Student: This site on a Trp repressor family protein from Bacillota has a lone phenylalanine among many charged and polar residues, where a helix gives way to a loop.

The target sequence is: MQIDKIEAKMIDEFFDGILALESKEECFAFFDDLLTLNENKTIIQRYQVAKMLYEKKTYQTIEKETHASTATIARVKRSLFDGNNSYDMLFKRIEQANKLTENEEE

The starting nanobody is: QVQLVESGGGLVQAGGSLRLSCAASGSISSISKMGWYRQAPGKERELVAAIRFELDDTYYADSVKGRFTISRDNAKNTVYLQMNSLKPEDTAVYYCAAIDGDTLRRYWGQGTQVTVSS

Computed backbone of the complex, before any changes:
Amino acid sequence: MQIDKIEAKMIDEFFDGILALESKEECFAFFDDLLTLNENKTIIQRYQVAKMLYEKKTYQTIEKETHASTATIARVKRSLFDGNNSYDMLFKRIEQANKLTENEEE
Amino acid sequence: QVQLVESGGGLVQAGGSLRLSCAASGSISSISKMGWYRQAPGKERELVAAIRFELDDTYYADSVKGRFTISRDNAKNTVYLQMNSLKPEDTAVYYCAAIDGDTLRRYWGQGTQVTVSS
């Protein structure tokens, strides 16, 4: 269907743009241009909640450090278990990259 | 590459108990999570309970909290769902799922019917 093909093309073009980013500075500039301050705060908060849940931190600790509501933490926990598994995959990749950097500095 | 075999479904009276099992085999070394989904006729498949292997961290849907318990047997790569205080609303096909921690791949079992009569 024409609409499905157009929507898929726009999604592909967006992620081609995401994958073209090459540094934290470029990521910061792009998302600062793309999103409002509140939108940026929301996605960064959700990411930090997911990371802390992945590390098995308590809801109390997560609330204190992220200022996320219990409802937000519960929704992110559901995504960690019911989602596409992208958090686990991503955090594992970051952990592996950090270990390689630490070994080279030692 | 991953095969999931469910067992333990059946017919049970309201208030009764069942224990489902799901055995994983094949290329299972990278499986990071396993869980149970259910699908009642005319409804969408929903996550019921899941366990993450590294930390034994668990998740339960609100509708089953306090009644269902997920657990695992590391030696056999088997996950169990203990279902207590069963209600007619729990009637569904229950599917085991396994999630690869290295990719976005998810594997499904064939499902086992659970029927709770009033």

How does the binder meet that ring?

Tutor: All structures and binding outcomes here are computed predictions, not measurements. Numbering runs sequentially along each chain, without an antibody scheme. The binder's L47, A50, R52, D57 and Y59 surround that ring, target F81, while CDR3 reaches toward target N85, M89 and K92. The best design so far is our template.

Student: What does D57R do in CDR2?

Tutor: It underperforms in silico by a wide margin, with no reliable binding pose. D57 lies against target K56 and F81, so arginine may bring unwelcome positive charge beside that lysine.

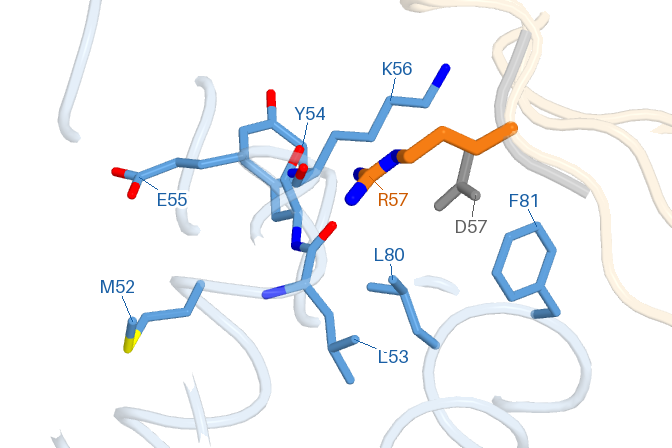
D57R near target K56 and F81, with the old side chain gray, the new one orange and target residues blue. These views use one predicted model apiece and draw its polar contacts as dashes; the text follows the consensus of the predictions, so the two can differ.

Student: And S32Y, L55K and L104F together?

Tutor: This design also underperforms badly, and its placement is uncertain. In the template, S32 grazes target N85 and D88, L55 contacts target K56, and L104 rests on target S86 and M89. Putting lysine beside lysine could be costly, though no mutation is isolated.

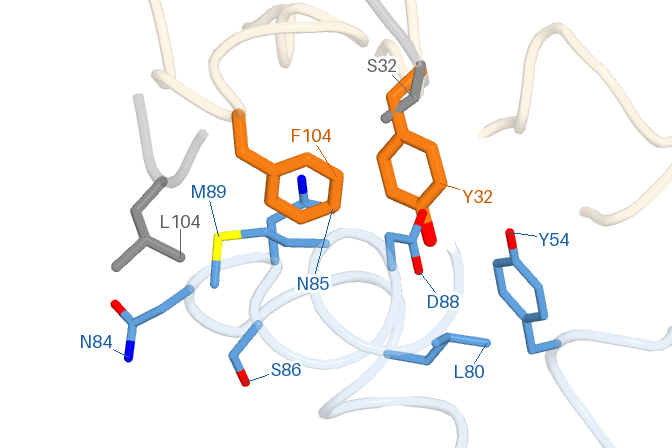
L104F and S32Y with target N85, S86, D88 and M89.

Student: What about S32V, D57N and Y59F?

Tutor: They fall far below the template in silico, leaving no dependable pose. The binder loses a hydroxyl at 32, a negative charge near target K56, and the hydroxyl of Y59, which lies against target K77, R78 and F81. Any of these might matter.

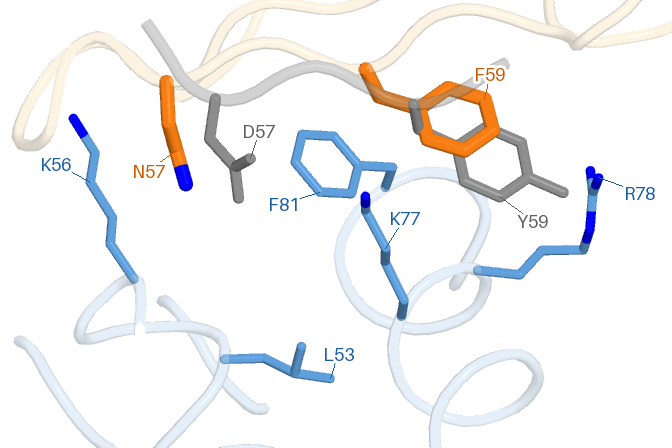
Y59F and D57N with target K56, K77, R78 and F81.

Student: Suppose S32N accompanies D57R and L104F.

Tutor: The design underperforms heavily, without a settled pose. D57R does that alone, so we learn little about asparagine near target D88 or phenylalanine near target M89.

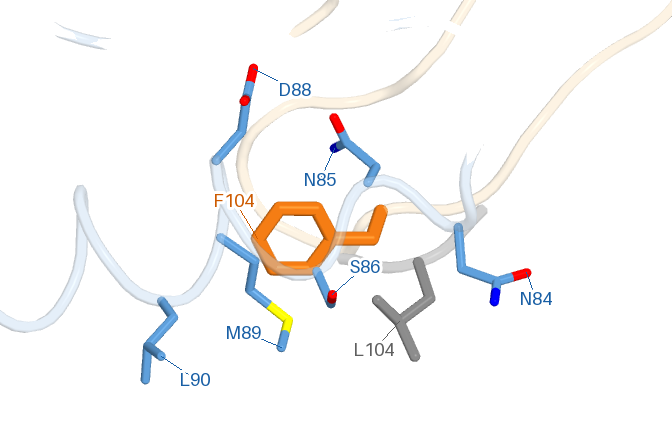
L104F with target N85, S86, D88 and M89.

Student: How do D100S, L104F and R106K fare in CDR3?

Tutor: They underperform in silico, and no convincing pose emerges. The template's D100 backbone hydrogen-bonds to target N85, and R106 to the backbone of target G83. Lysine keeps arginine's charge but has less reach and fewer donors, which may contribute.

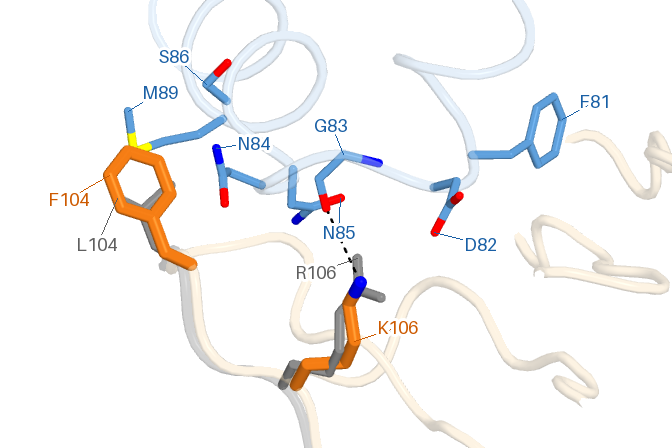
L104F and R106K with target G83, N85, S86 and M89.

Student: What happens with L55M and L104Y?

Tutor: The pair outperforms in silico and becomes the template. M55 keeps leucine's contacts with target K56. Y104 trades target S86 for D88, still covers M89, and hydrogen-bonds to N85 through its backbone, while the binder's D100 loses its bond there. Binder S32 gains a hydrogen bond to target D88, and binder E54 a salt bridge to target K92. Tyrosine's broad ring plausibly suits this partly polar patch, but the mutations share the credit.

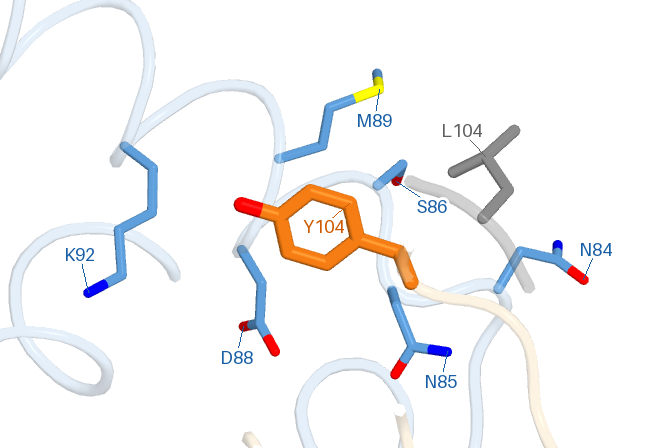
L104Y with target N85, D88, M89 and K92.

Student: And Y104W on that template?

Tutor: It performs about the same, so tyrosine stays. Tryptophan spreads across target N85, D88, M89 and K92, but the backbone bond to N85 disappears, as does binder S32's bond to D88. Wider coverage may offset those losses.

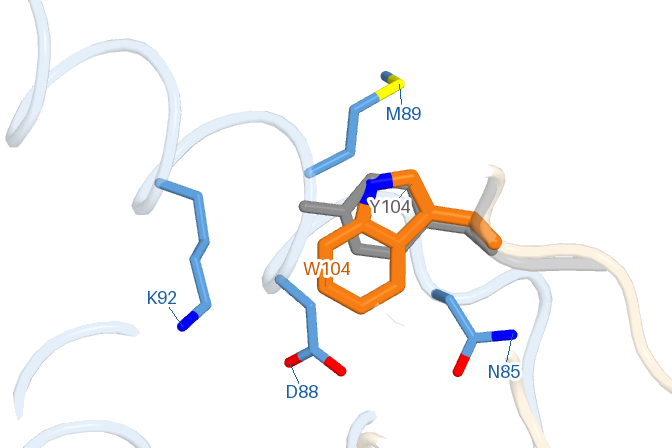
Y104W with target N85, D88, M89 and K92.

Student: What does Y59Q do?

Tutor: It underperforms sharply in silico, with no trustworthy pose. Glutamine probably cannot replace the flat surface that tyrosine presents to target K77, R78 and F81.

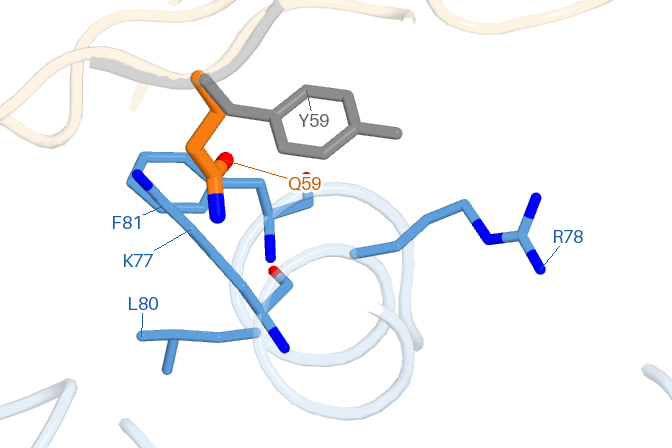
Y59Q with target K77, R78 and F81.

Student: How about R52K, M55L and I99L?

Tutor: Together they underperform severely, and the pose becomes uncertain. Template R52 touches target F81 and hydrogen-bonds to the backbone of target L53 and Y54, which lysine may not reproduce. M55L restores the starting residue beside target K56, and I99L alters the branching against target N85, so the cause is unresolved.

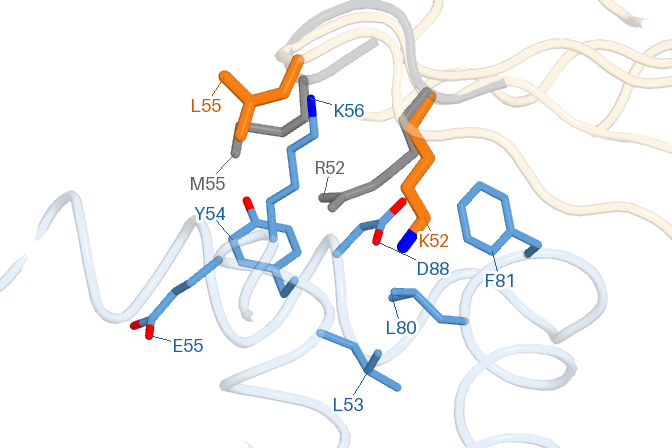
R52K and M55L with target L53, Y54, K56 and F81.

Student: And Y59R?

Tutor: Arginine greatly underperforms tyrosine in silico, yielding no reliable pose. As with glutamine, the ring against target F81 is gone, and positive charge near target K77 and R78 may add repulsion.

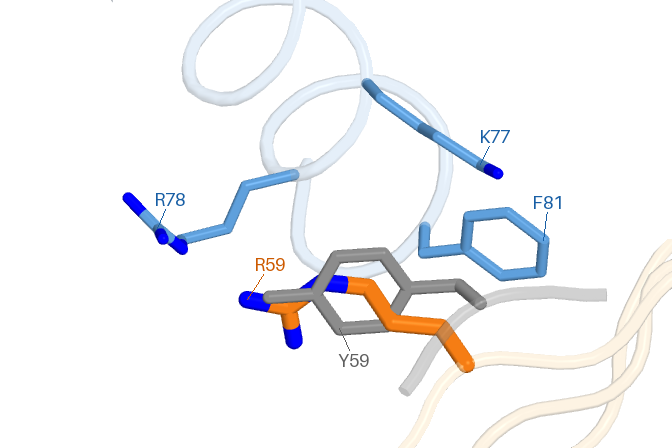
Y59R with target K77, R78 and F81.

Student: What comes of I51W, M55W and R106S?

Tutor: The design underperforms by a long way and finds no clear placement. I51 only brushes target F81, and M55 lies against target K56. Two tryptophans may crowd CDR2, while serine is probably too short for R106's bond to target G83.

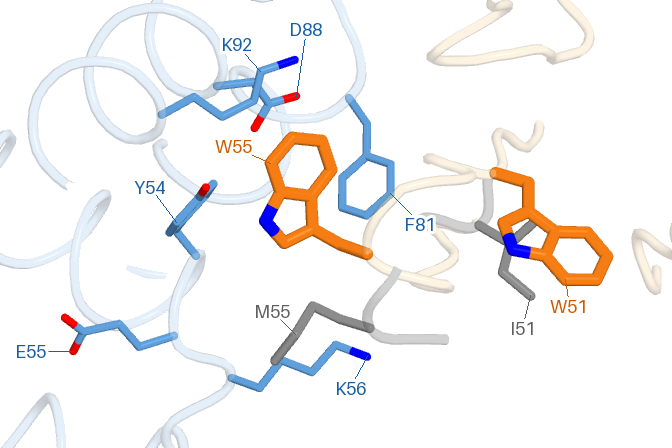
M55W and I51W with target Y54, K56 and F81.

Student: What about S32Y, R52H and D56E?

Tutor: This combination outperforms in silico and is carried forward. Y32 keeps the hydrogen bond to target D88 and adds packing. H52 gives up arginine's bonds to the target backbone, stays on F81 and also bonds to D88. The longer E56 forms a salt bridge with target K56, which aspartate hardly reached. Binder M55 and D57 leave that lysine, M55 settles against target L53 and Y54, and binder E54 hydrogen-bonds to target Y54. The gain belongs to the set.

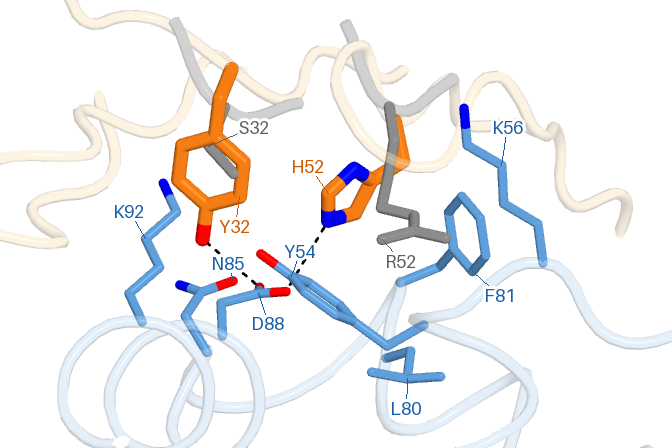
R52H and S32Y with target Y54, F81 and D88.

Student: And I99V alone?

Tutor: Valine outperforms isoleucine in silico, giving a new template. Both touch target N85, but now binder Y104's backbone bonds to N85, and binder R106 adds bonds to N85 and the F81 backbone. The smaller side chain perhaps lets CDR3 settle closer.

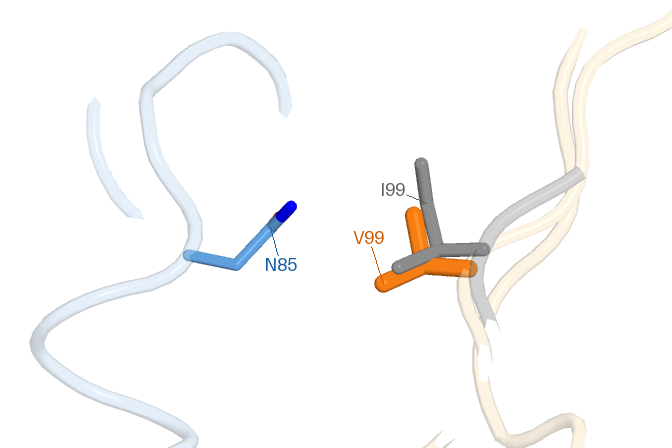
I99V with target N85.

Student: What if we make H52R, E56D and Y104L?

Tutor: These reversions underperform substantially. R52 regains a bond to target L53's backbone but lacks histidine's bond to D88. D56 loses the bridge to target K56, and L104 covers less of the target than tyrosine. Binder E54 also loses its links to target Y54 and K92, which a new backbone bond from binder G101 to K92 apparently cannot offset.

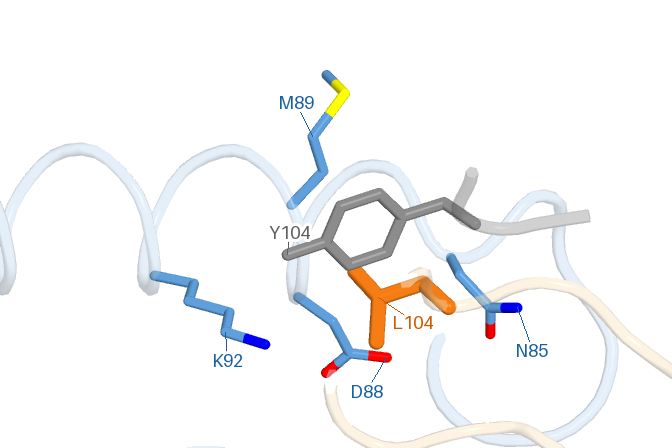
Y104L with target N85, D88, M89 and K92.

Student: And Y32S, V99I and Y104L?

Tutor: The template stays, as these underperform in silico. S32 still bonds to target D88 but no longer packs there, and L104 retreats to target S86 and M89. I99 still touches target N85, yet R106 loses the bonds gained with valine, consistent with a preference for the smaller residue. Binder D102 does gain a salt bridge to target K92.

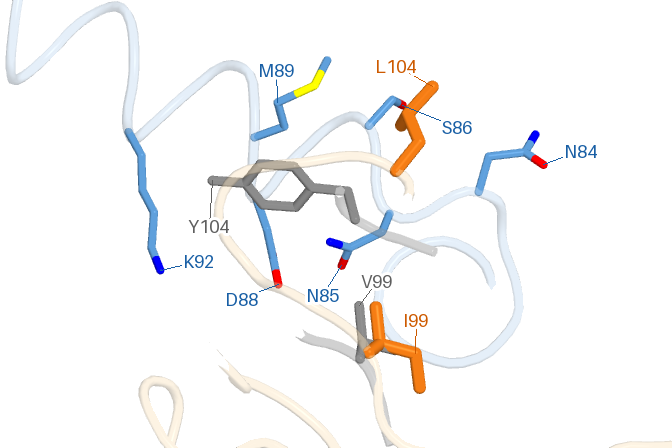
Y104L and V99I with target N85, S86 and M89.

Student: How do Y32S, H52R and Y104L compare?

Tutor: They underperform by a large margin. Neither S32 nor R52 holds target D88, and L104 misses target K92. R52 bonds to the backbone of target L53 and Y54 again, while binder M55 returns toward target K56, leaving L53 and F81. CDR2 seems to slip back toward its earlier arrangement.

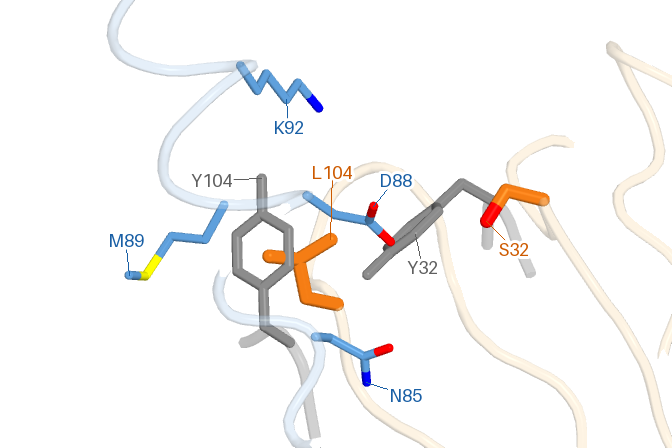
Y104L and Y32S with target N85, D88, M89 and K92.

Student: What about I51M, D57E and Y104L?

Tutor: In silico, this design underperforms markedly. M51 remains marginal to target F81, and E57 keeps the salt bridge that D57 now makes with target K77, while adding packing. L104 lacks tyrosine's contact with target D88 and K92. That may contribute, but the contacts do not explain so large a drop.

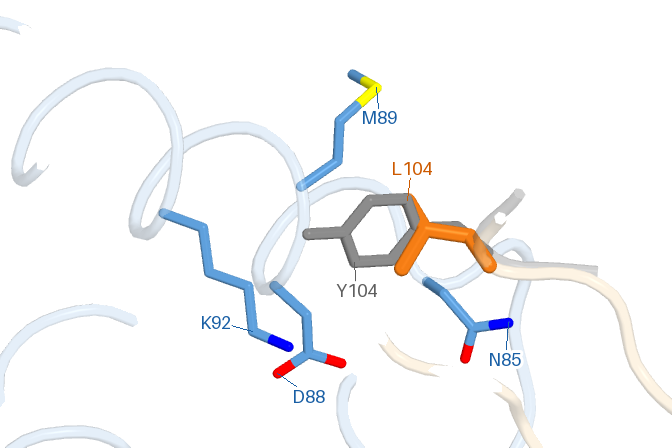
Y104L with target N85, D88, M89 and K92.

Student: And D102K with R106Y?

Tutor: The design is level with the template, which we keep. Neither residue at 102 has a lasting target contact. Y106 retains the bond to target G83's backbone and rests on N85, perhaps compensating for arginine's lost bonds to N85 and F81.

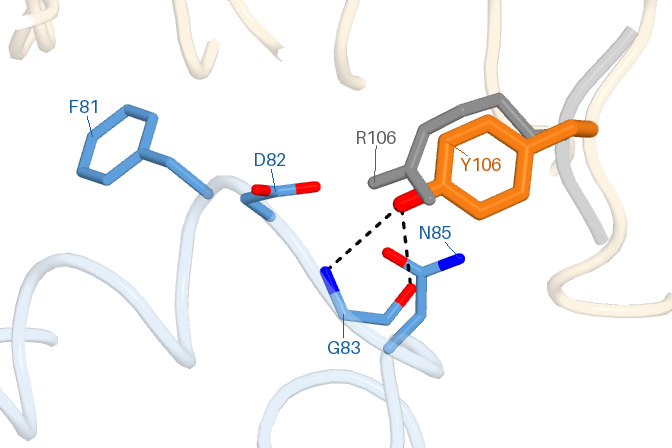
R106Y with target F81, G83 and N85.

Student: What does K33S do in CDR1?

Tutor: It underperforms drastically in silico. K33 hydrogen-bonds to target N85 and the L80 backbone, lies against F81 and forms a salt bridge with D88. Serine keeps none of this, presumably lacking the reach and charge. Binder Y32 also loses its bond to D88, and Y104 its packing on N85.

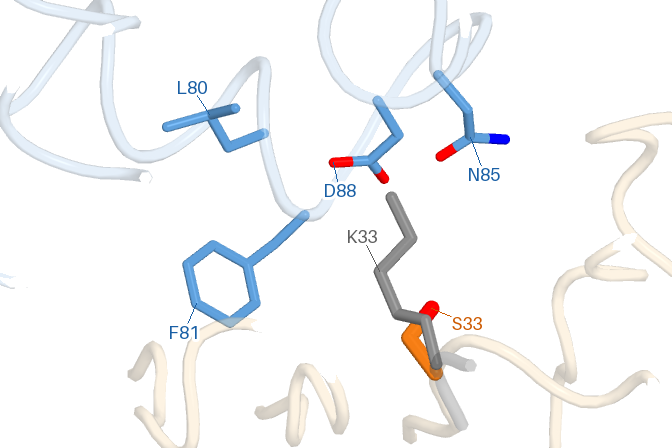
K33S with target L80, F81, N85 and D88.

Student: Which design is best overall?

Tutor: The one carrying S32Y, R52H, L55M, D56E, I99V and L104Y. It far outperforms the start in silico, with a confidently predicted interface.

Its sequence is: QVQLVESGGGLVQAGGSLRLSCAASGSISSIYKMGWYRQAPGKERELVAAIHFEMEDTYYADSVKGRFTISRDNAKNTVYLQMNSLKPEDTAVYYCAAVDGDTYRRYWGQGTQVTVSS

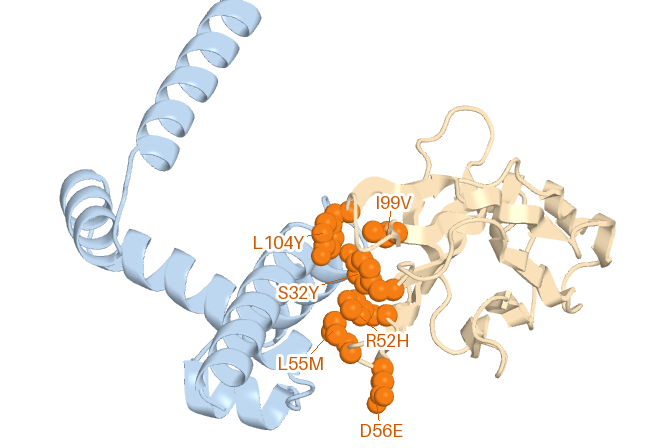
The final complex, with the target pale blue, the binder pale orange and side chains that differ from the start as orange spheres.

Student: So what does this target want from a binder?

Tutor: The predictions favor enclosing target F81 with binder L47, A50, H52, M55 and Y59, and meeting target D88 with binder K33, Y32 and H52. Single mutations give the firmest support: a long, positive lysine at 33, tyrosine at 59 and compact valine at 99.

They also favor acidic binder residues at 54, 56 and 57, facing target K92, K56 and K77 respectively. Binder position 104 suits tyrosine or tryptophan across target N85, D88, M89 and K92, and 106 seems to suit a donor long enough to reach target G83's backbone.

They disfavor arginine at binder 57 or 59, glutamine at 59 and serine at 33. Returning to arginine at 52 or leucine at 104 also looks costly, though that evidence comes only from combined mutations.